A proline, a residue better known for breaking helices, sat within a helical stretch of our target, a DUF1330 domain-containing protein from Eudoraea.

The target's sequence was: MINKSFMEVNKEHLQALAELPEDQELLMLNLLRYKDRVEETGLTGETAYKQYMMAASPFFEKVDAEIVFFGSPELMLIGPEDQELWDDILLVKYRNAGEFFKMTQAKGYPSELREQSLQDSRLIYCKPHIK

The binder, a nanobody, began as: EVQLLESGGGEVQPGGSLRLSCAASGFTFGQDTMSWYRQAPGKQREWVSVIMSNGFTLYAESVKGRFTISRDNAKNTLYLQMSSLRAEDTAVYYCARGWLTEDGEPRFSWGQGTLVTVKP

Co-folded model of the target and the binder:
């Protein structure tokens, strides 16, 4: 079975996210697999993703959010390595879903730079069990 | 209005160190993302490092481990500490500020640049 790249948003789940209470913190887990090379620029995917983060930073500074964790998975201690050892994990906390949408739906938000850098990704809403 | 003035460039031997400074004025320095770029002769300007208002930093792979970006909000100054310099680090180095207008459009302000020359 051919493994499909999952870069498209699930619109039904996006609507459910928009309906979360305003006092519900939003933890967004990014699992990132970079392209080897971005054809448009000649950059590695990792370098291109860092450029995306830089371009997005003015928008990120305008919302109530923080980067909780950014790091590279190095060793799969339990689990299959070839499809589940992502290049990087990025965990971002937003005060609520509204802050996330305020950022990502802003005019000029560089979503195309993100898409260009990645071969595959997951974007997962996580509800915290502990603070 | 917004002014960014780089300094600290100069000539250095391979393996040497330099500290670049960028004096900022005309905006609230501690609330904006600040970055360094460089442009070698005949090449496109390339990103070197960024620091966000919360202190989060990123580096280009070519400089990671050798360069350190930092800021002193009391002095409205951005720094780039460069060590283990190589000939390929020769470039004009630019300080940049990233911000959004009231309409939400991204803008970047640039300094004039300071030349770093690493002798072959």
């Amino acid at each position: 079975m051919i493994n499909k790249s999952f870069m498209e948003v699930n619109k039904e789940h996006l609507q459910a996210l928009a309906e979360l209470p305003e006092d519900q913190e939003l933890l967004m887990l990014n699992l990132l697999r970079y392209k080897d090379r971005v054809e448009e620029t000649g950059l590695t995917g990792e370098t291109a993703y860092k450029q995306y983060m830089m371009a997005a930073s003015p928008f990120f500074e305008k919302v109530d959010a923080e980067i909780v964790f950014f790091g590279s998975p190095e060793l799969m201690l339990i689990g299959p390595e070839d499809q589940e050892l992502w290049d990087d994990i990025l965990l971002v906390k937003y005060r609520n879903a509204g802050e996330f949408f305020k950022m990502t739906q802003a005019k000029g938000y560089p979503s195309e730079l993100r898409e260009q850098s990645l071969q595959d990704s997951r974007l997962i809403y996580c509800k915290p069990h502990i603070k | 209005e917004v002014q960014l003035l780089e300094s600290g460039g100069g000539e250095v031997q391979p393996g040497g160190s330099l500290r670049l400074s960028c004096a900022a004025s005309g905006f609230t320095f501690g609330q904006d993302t600040m970055s360094w770029y460089r442009q070698a002769p005949g090449k496109q300007r390339e990103w070197v490092s960024v620091i966000m208002s919360n202190g989060f930093t990123l580096y280009a792979e070519s400089v990671k481990g050798r360069f350190t970006i930092s800021r002193d909000n009391a002095k409205n100054t951005l720094y780039l500490q460069m060590s283990s310099l190589r000939a390929e680090d020769t470039a004009v180095y630019y300080c940049a500020r990233g911000w959004l207008t009231e309409d939400g459009e991204p803008r970047f302000s640039w300094g004039q640049g300071t030349l770093v020359t690493v002798k072959p």

Residues were numbered sequentially along each chain, without an antibody scheme. Every structure and every effect on binding came from a computer prediction, and nothing was measured. The starting nanobody could not be placed on the target with any confidence.

The first step made two CDR3 substitutions, Glu102→Asp and Gly104→Asp, and the modelled interaction got stronger. Asp102 found no lasting partner, while Asp104 only grazed the target's Phe59, Lys62, Ala106 and Lys107. An acid near two lysines may have helped, but such light contacts explained little. Both substitutions were carried forward.

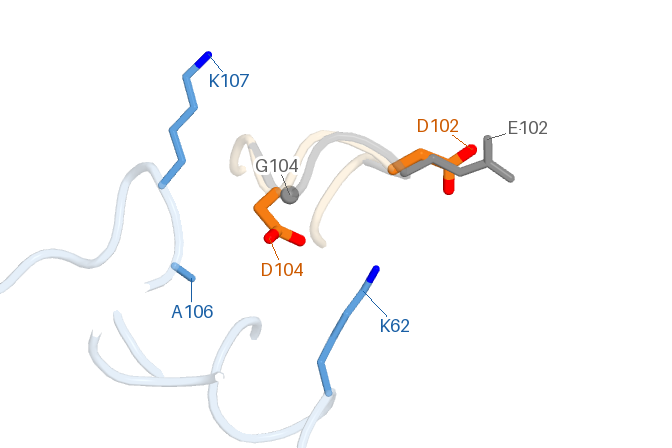
Gly104→Asp and Glu102→Asp, with old side chains in gray, new ones in orange, and target Lys62, Ala106 and Lys107 in blue. Here and below, any dashes link polar atoms that lie close in one sampled model; the text counts only contacts that most of the models share.

Next came Ser53→Arg and Phe56→Asn in CDR2, with Leu100→Trp in CDR3. The modelled interaction became much weaker. Ser53 had hydrogen-bonded to target Glu61, Phe56 had rested against target Met53, Ile67 and Phe70, and Leu100 against target Pro58, Phe59 and Lys62. With all three patches altered, the variant had no reliable placement and was dropped.

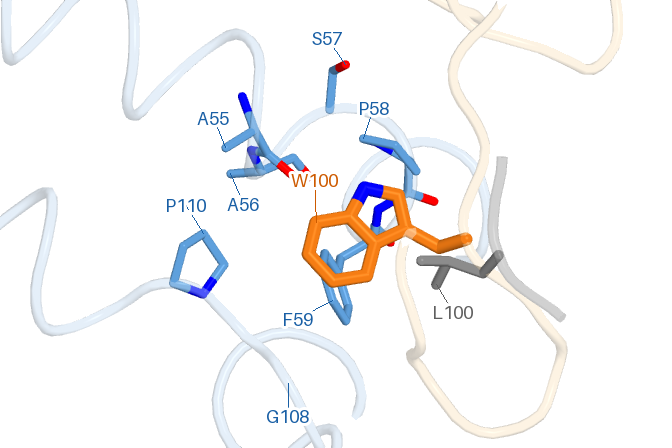
Leu100→Trp, overlaid on the earlier pose, near target Pro58 and Phe59.

Thr33→Ala in CDR1 and Phe108→Ile in CDR3 strengthened the modelled interaction. Thr33 had hydrogen-bonded to the target's Ser57 and Glu61; the smaller alanine lay against that glutamate and made a backbone hydrogen bond to it. Binder position 108 had no steady contact before or after. Elsewhere, binder Asp104 now met target Ala106, and binder Pro106 met target Phe59, so the loops may have settled closer. This became the best design so far.

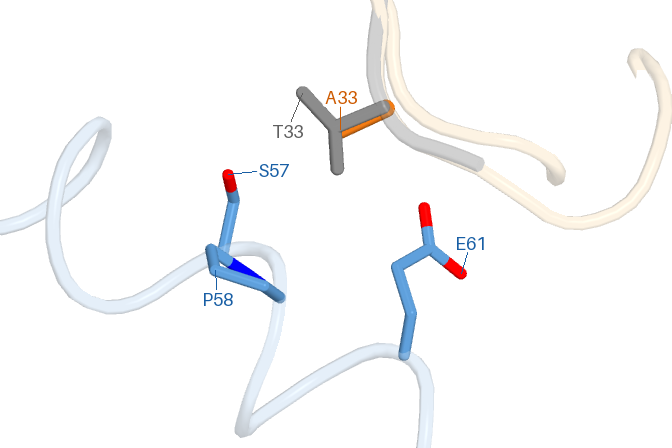
Thr33→Ala beside target Ser57, Pro58 and Glu61.

With Ser53→Asn in CDR2 and Gly98→Phe in CDR3, the modelled interaction got weaker. Asn53 kept the backbone hydrogen bond to target Glu61 but lost serine's other one. Phe98 reached target Met54 and Pro58, where glycine had only brushed the proline. Yet binder Leu58 lost target Lys50, and binder Asp104 lost target Ala106, as though the added bulk had shifted the nanobody. Neither substitution was kept.

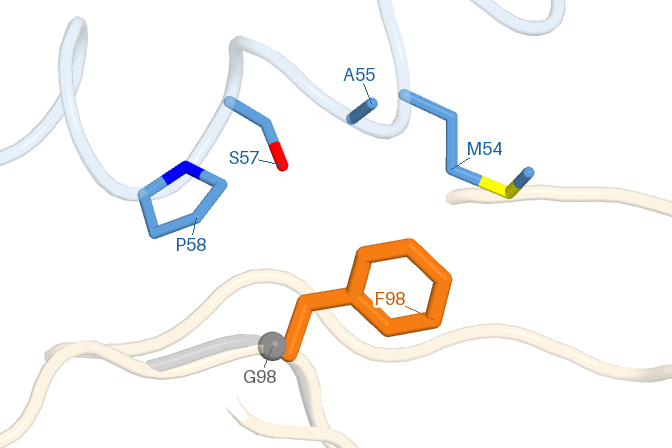
Gly98→Phe with target Met54, Ser57 and Pro58.

The following step combined Phe56→Arg, Thr101→Ser and Glu105→Leu, and it left the modelled interaction far weaker. No convincing complex remained. Arginine brought a charge to the target's nonpolar Met53, Ile67 and Phe70, and leucine removed a salt bridge from CDR3 to target Lys107. Either seemed a likelier cause than replacing Thr101, which had only skimmed target Lys62.

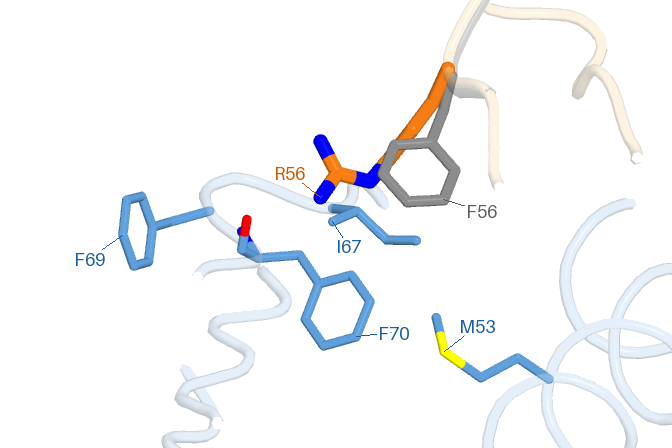
Phe56→Arg, overlaid on the earlier pose, near target Met53, Ile67 and Phe70.

Then came Ser53→Val, Phe56→Leu and Gly98→Ile. The modelled interaction grew much stronger. Val53 leaned on target Glu61 in place of serine's hydrogen bonds, Leu56 kept only target Phe70 of the ring's three partners, and Ile98 covered target Met54 and Pro58. The binder's Trp47 gained target Thr47 and Gln51, and its Met52 gained target Met53.

There were losses too: the backbone hydrogen bond from binder Ala33, a salt bridge from the binder's own Glu61 to target Lys50, and the contact of binder Asp104 with target Ala106. Broader nonpolar packing along the helical face plausibly outweighed them, though no single substitution could take the credit. All three entered the best design so far.

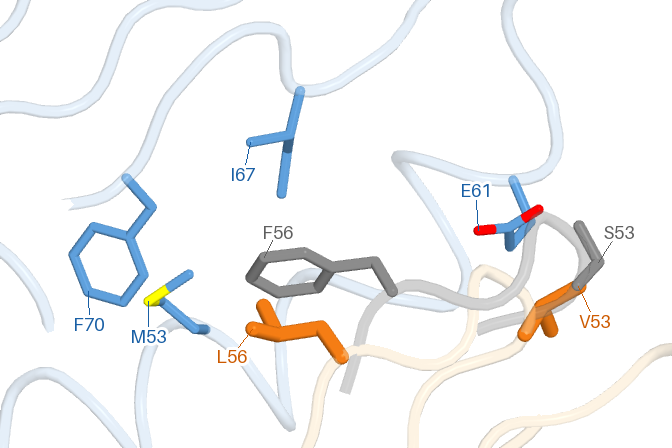
Phe56→Leu and Ser53→Val with target Met53, Glu61, Ile67 and Phe70.

Val53→Ala and Leu58→Lys, both in CDR2, weakened the modelled interaction sharply. The nanobody lost its defined position, and the pair was discarded. Alanine offered less surface to target Glu61. Leu58 had lain against target Lys50 and Met53, so a lysine there probably set two positive charges side by side.

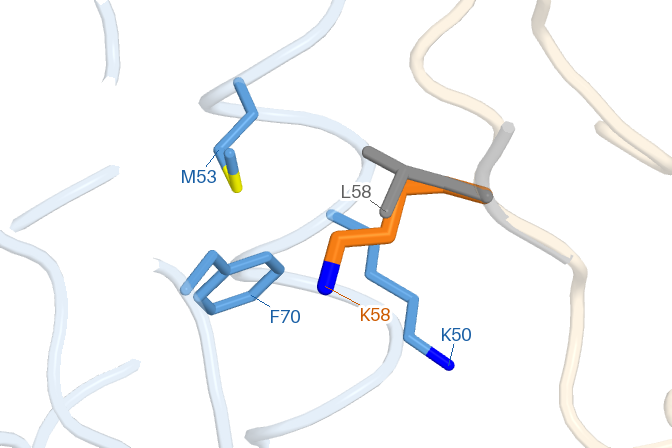
Leu58→Lys, overlaid on the earlier pose, near target Lys50, Met53 and Phe70.

After Ile98→Val and Trp99→Tyr in CDR3, the modelled interaction was about the same. Valine still reached target Met54 and Pro58, and tyrosine, like tryptophan, hardly met that proline. These conservative substitutions apparently preserved the packing, but they were not adopted.

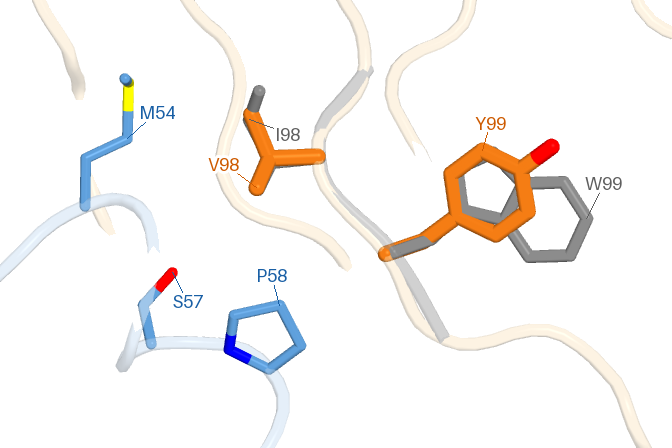
Ile98→Val and Trp99→Tyr beside target Met54, Ser57 and Pro58.

Leu56→Val, Leu100→Tyr and Glu105→Gln together gave a much weaker modelled interaction. With no trustworthy structure, only the old contacts offered clues. Valine may have been too short to reach target Phe70, or tyrosine too large for leucine's place against target Pro58, Phe59 and Lys62. Binder Glu105 had by then no steady partner to lose.

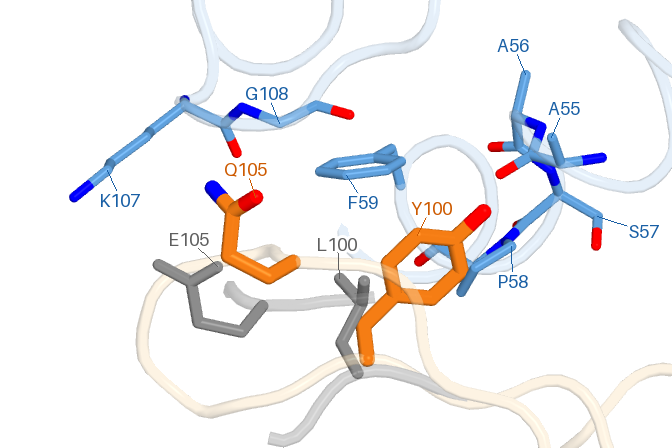
Leu100→Tyr and Glu105→Gln, overlaid on the earlier pose, near target Pro58, Phe59 and Lys107.

The next step paired Ala33→His with Val53→Lys, and the modelled interaction got far weaker. Where alanine had just grazed target Ser57, histidine hydrogen-bonded to it and also pressed on target Pro58 and Glu61. Lysine kept valine's contact with that glutamate and added a salt bridge. However, binder Met52 came away from target Met54. The contacts did not readily explain so large a decline; perhaps burying polar groups cost more than their bonds repaid. The best design so far stood.

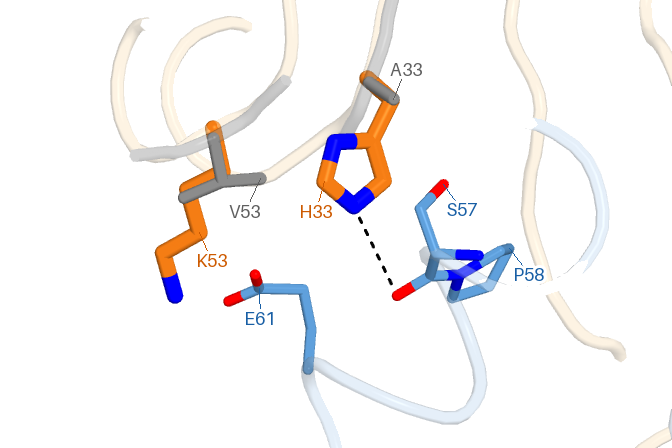
Ala33→His and Val53→Lys with target Ser57, Pro58 and Glu61.

Leu58→Asp, Trp99→Asp and Leu100→Val greatly weakened the modelled interaction. The variant could not be docked with confidence. Aspartate might have paired with target Lys50, but it lacked leucine's nonpolar surface for that residue and target Met53. Meanwhile CDR3 received a charge beside target Pro58 and a shorter side chain facing target Phe59, either of which could have contributed.

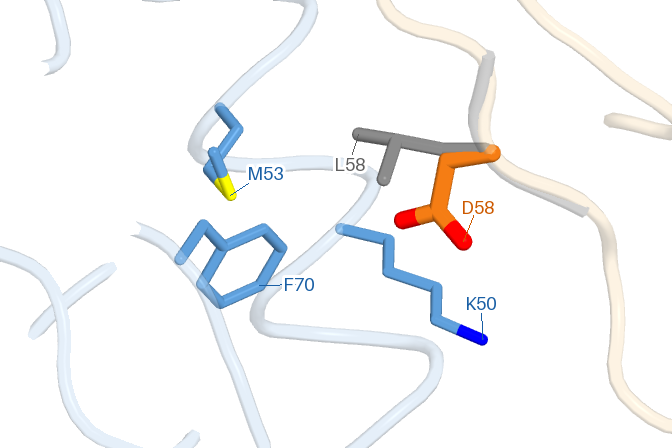
Leu58→Asp, overlaid on the earlier pose, near target Lys50, Met53 and Phe70.

Ser35→Glu in CDR1 came with Tyr59→Phe in CDR2. The modelled interaction was much weaker, and the placement became uncertain. Tyr59 had made a backbone hydrogen bond to target Lys50, which phenylalanine could in principle keep. Ser35 had sat at the edge of target Met54, so suspicion fell on putting a longer, charged side chain beside that methionine.

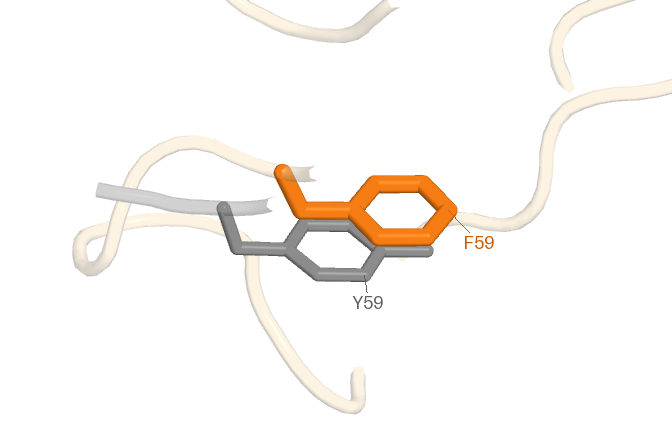
Tyr59→Phe, with no target residue close enough to be drawn.

With Val50→Lys in CDR2 and Asp104→Trp in CDR3, the modelled interaction weakened severely. Val50 had touched target Met54, and Asp104 had by now formed a salt bridge with target Lys62. The step put a charge at a nonpolar contact and a large ring at a charged one, and either mismatch could explain why no clear complex emerged.

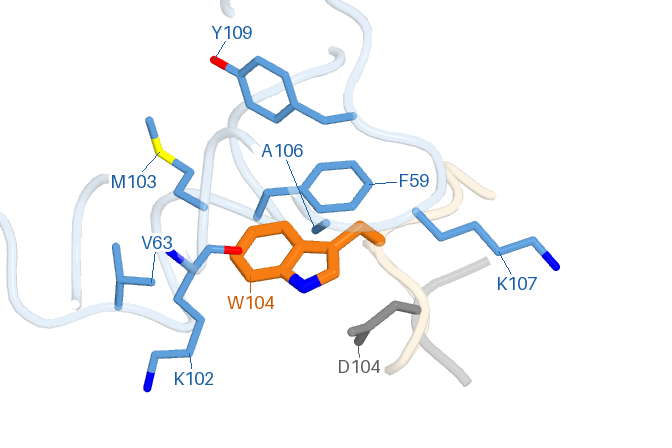
Asp104→Trp, overlaid on the earlier pose, near target Phe59, Ala106 and Lys107.

Met52→Tyr in CDR2 and Ile98→Val in CDR3 made the modelled interaction far weaker, leaving no dependable pose. Since valine had earlier preserved the contacts with target Met54 and Pro58, tyrosine was the likelier cause. The flexible Met52 had fitted across target Met53, Met54 and Ser57, a contour that a rigid ring perhaps could not follow.

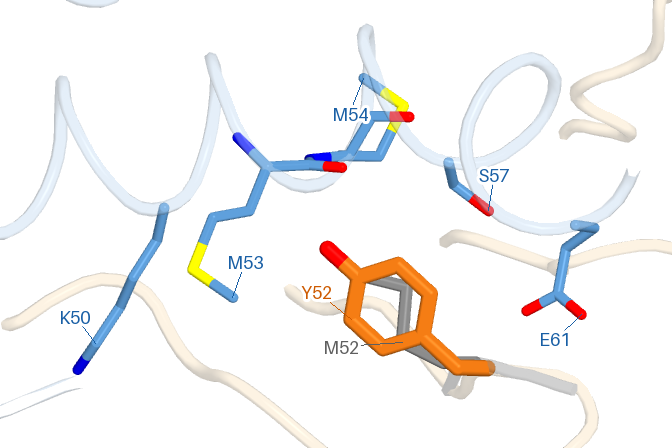
Met52→Tyr with target Met53, Met54 and Ser57.

Another step brought Leu58→Ala, Leu100→Tyr and Glu105→Gln, and the modelled interaction came out much weaker. The nanobody found no secure position. Alanine removed most of the side chain that had met target Lys50 and Met53. The other two substitutions had already appeared together in a weaker variant, however, so crowding by tyrosine near target Pro58 and Phe59 was also plausible.

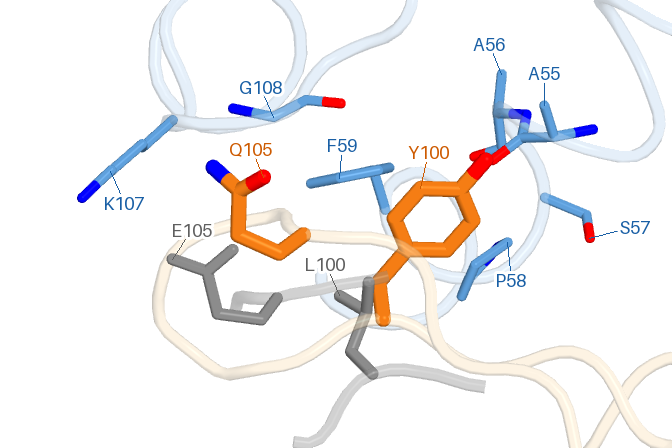
Leu100→Tyr and Glu105→Gln, overlaid on the earlier pose, beside target Pro58, Phe59 and Lys107.

Leu56→Glu and Tyr59→Leu followed, with a far weaker modelled interaction and no credible placement. Glutamate put a charge where leucine had met target Phe70, echoing the polar asparagine and arginine tried there before. Replacing Tyr59 might also have moved the backbone that bonded to target Lys50.

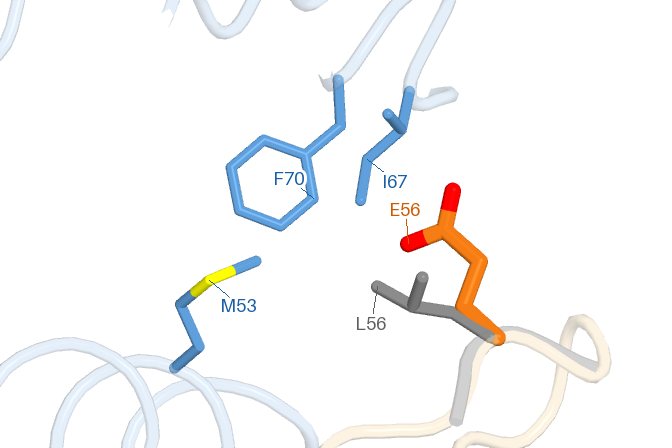
Leu56→Glu, overlaid on the earlier pose, near target Met53, Ile67 and Phe70.

After Leu58→Thr and Asp104→Glu, the modelled interaction was a great deal weaker. The complex could not be predicted reliably. Threonine offered target Lys50 and Met53 less nonpolar surface than leucine, while glutamate kept the charge but may have been too long for the salt bridge to target Lys62.

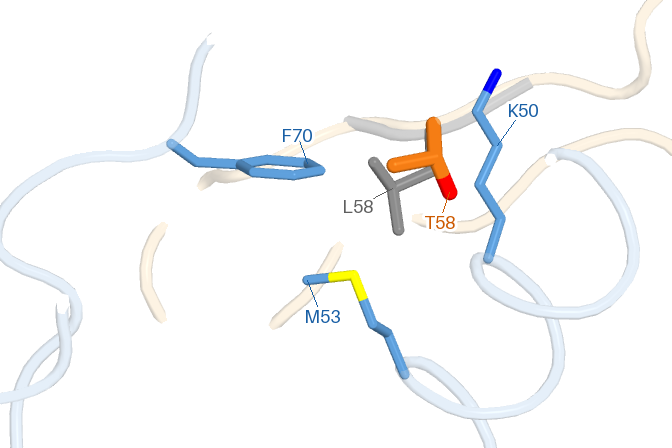
Leu58→Thr, overlaid on the earlier pose, near target Lys50, Met53 and Phe70.

The best design overall was therefore the one from the sixth step, carrying Thr33→Ala, Ser53→Val, Phe56→Leu, Gly98→Ile, Glu102→Asp, Gly104→Asp and Phe108→Ile. Its modelled interaction was far stronger than the starting nanobody's, and its interface was predicted with confidence.

Its sequence was: EVQLLESGGGEVQPGGSLRLSCAASGFTFGQDAMSWYRQAPGKQREWVSVIMVNGLTLYAESVKGRFTISRDNAKNTLYLQMSSLRAEDTAVYYCARIWLTDDDEPRISWGQGTLVTVKP

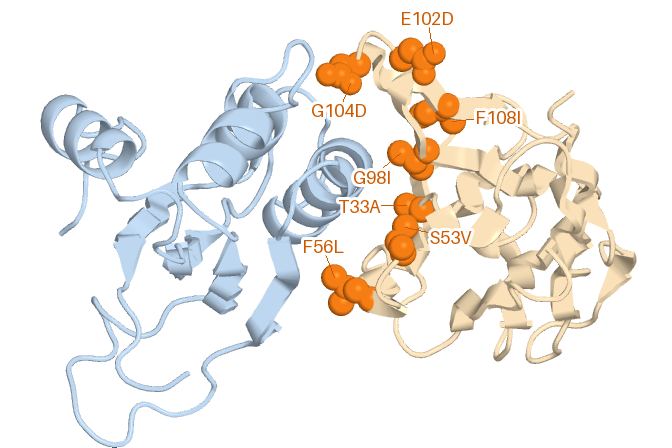
The whole final complex, with the target in pale blue, the binder in pale orange, and side chains that differ from the start as orange spheres.

So what did this target want? The predictions favored a mostly nonpolar cover for its helical face. Target Met54 was the hub, surrounded by the binder's framework aromatics Tyr37 and Trp47 and by its Val50, Met52 and Ile98, where valine also appeared to serve. Three binder leucines extended that cover: Leu56 on target Phe70, Leu58 on target Lys50 and Met53, and Leu100 on target Pro58, Phe59 and Lys62. Near target Ser57 and Glu61, the compact Ala33 and Val53 were preferred. The polar links were binder Tyr59's backbone hydrogen bond to target Lys50 and the short acid Asp104 paired with target Lys62.

Because substitutions always came in groups, these preferences remained inferences. Still, the predictions consistently disfavored designs with charged or polar side chains at binder positions 50, 56 and 58, aromatic rings at 52 or 100, or shorter replacements for the three leucines. They favored close, medium-sized nonpolar packing over extra hydrogen bonds and salt bridges gained at its expense.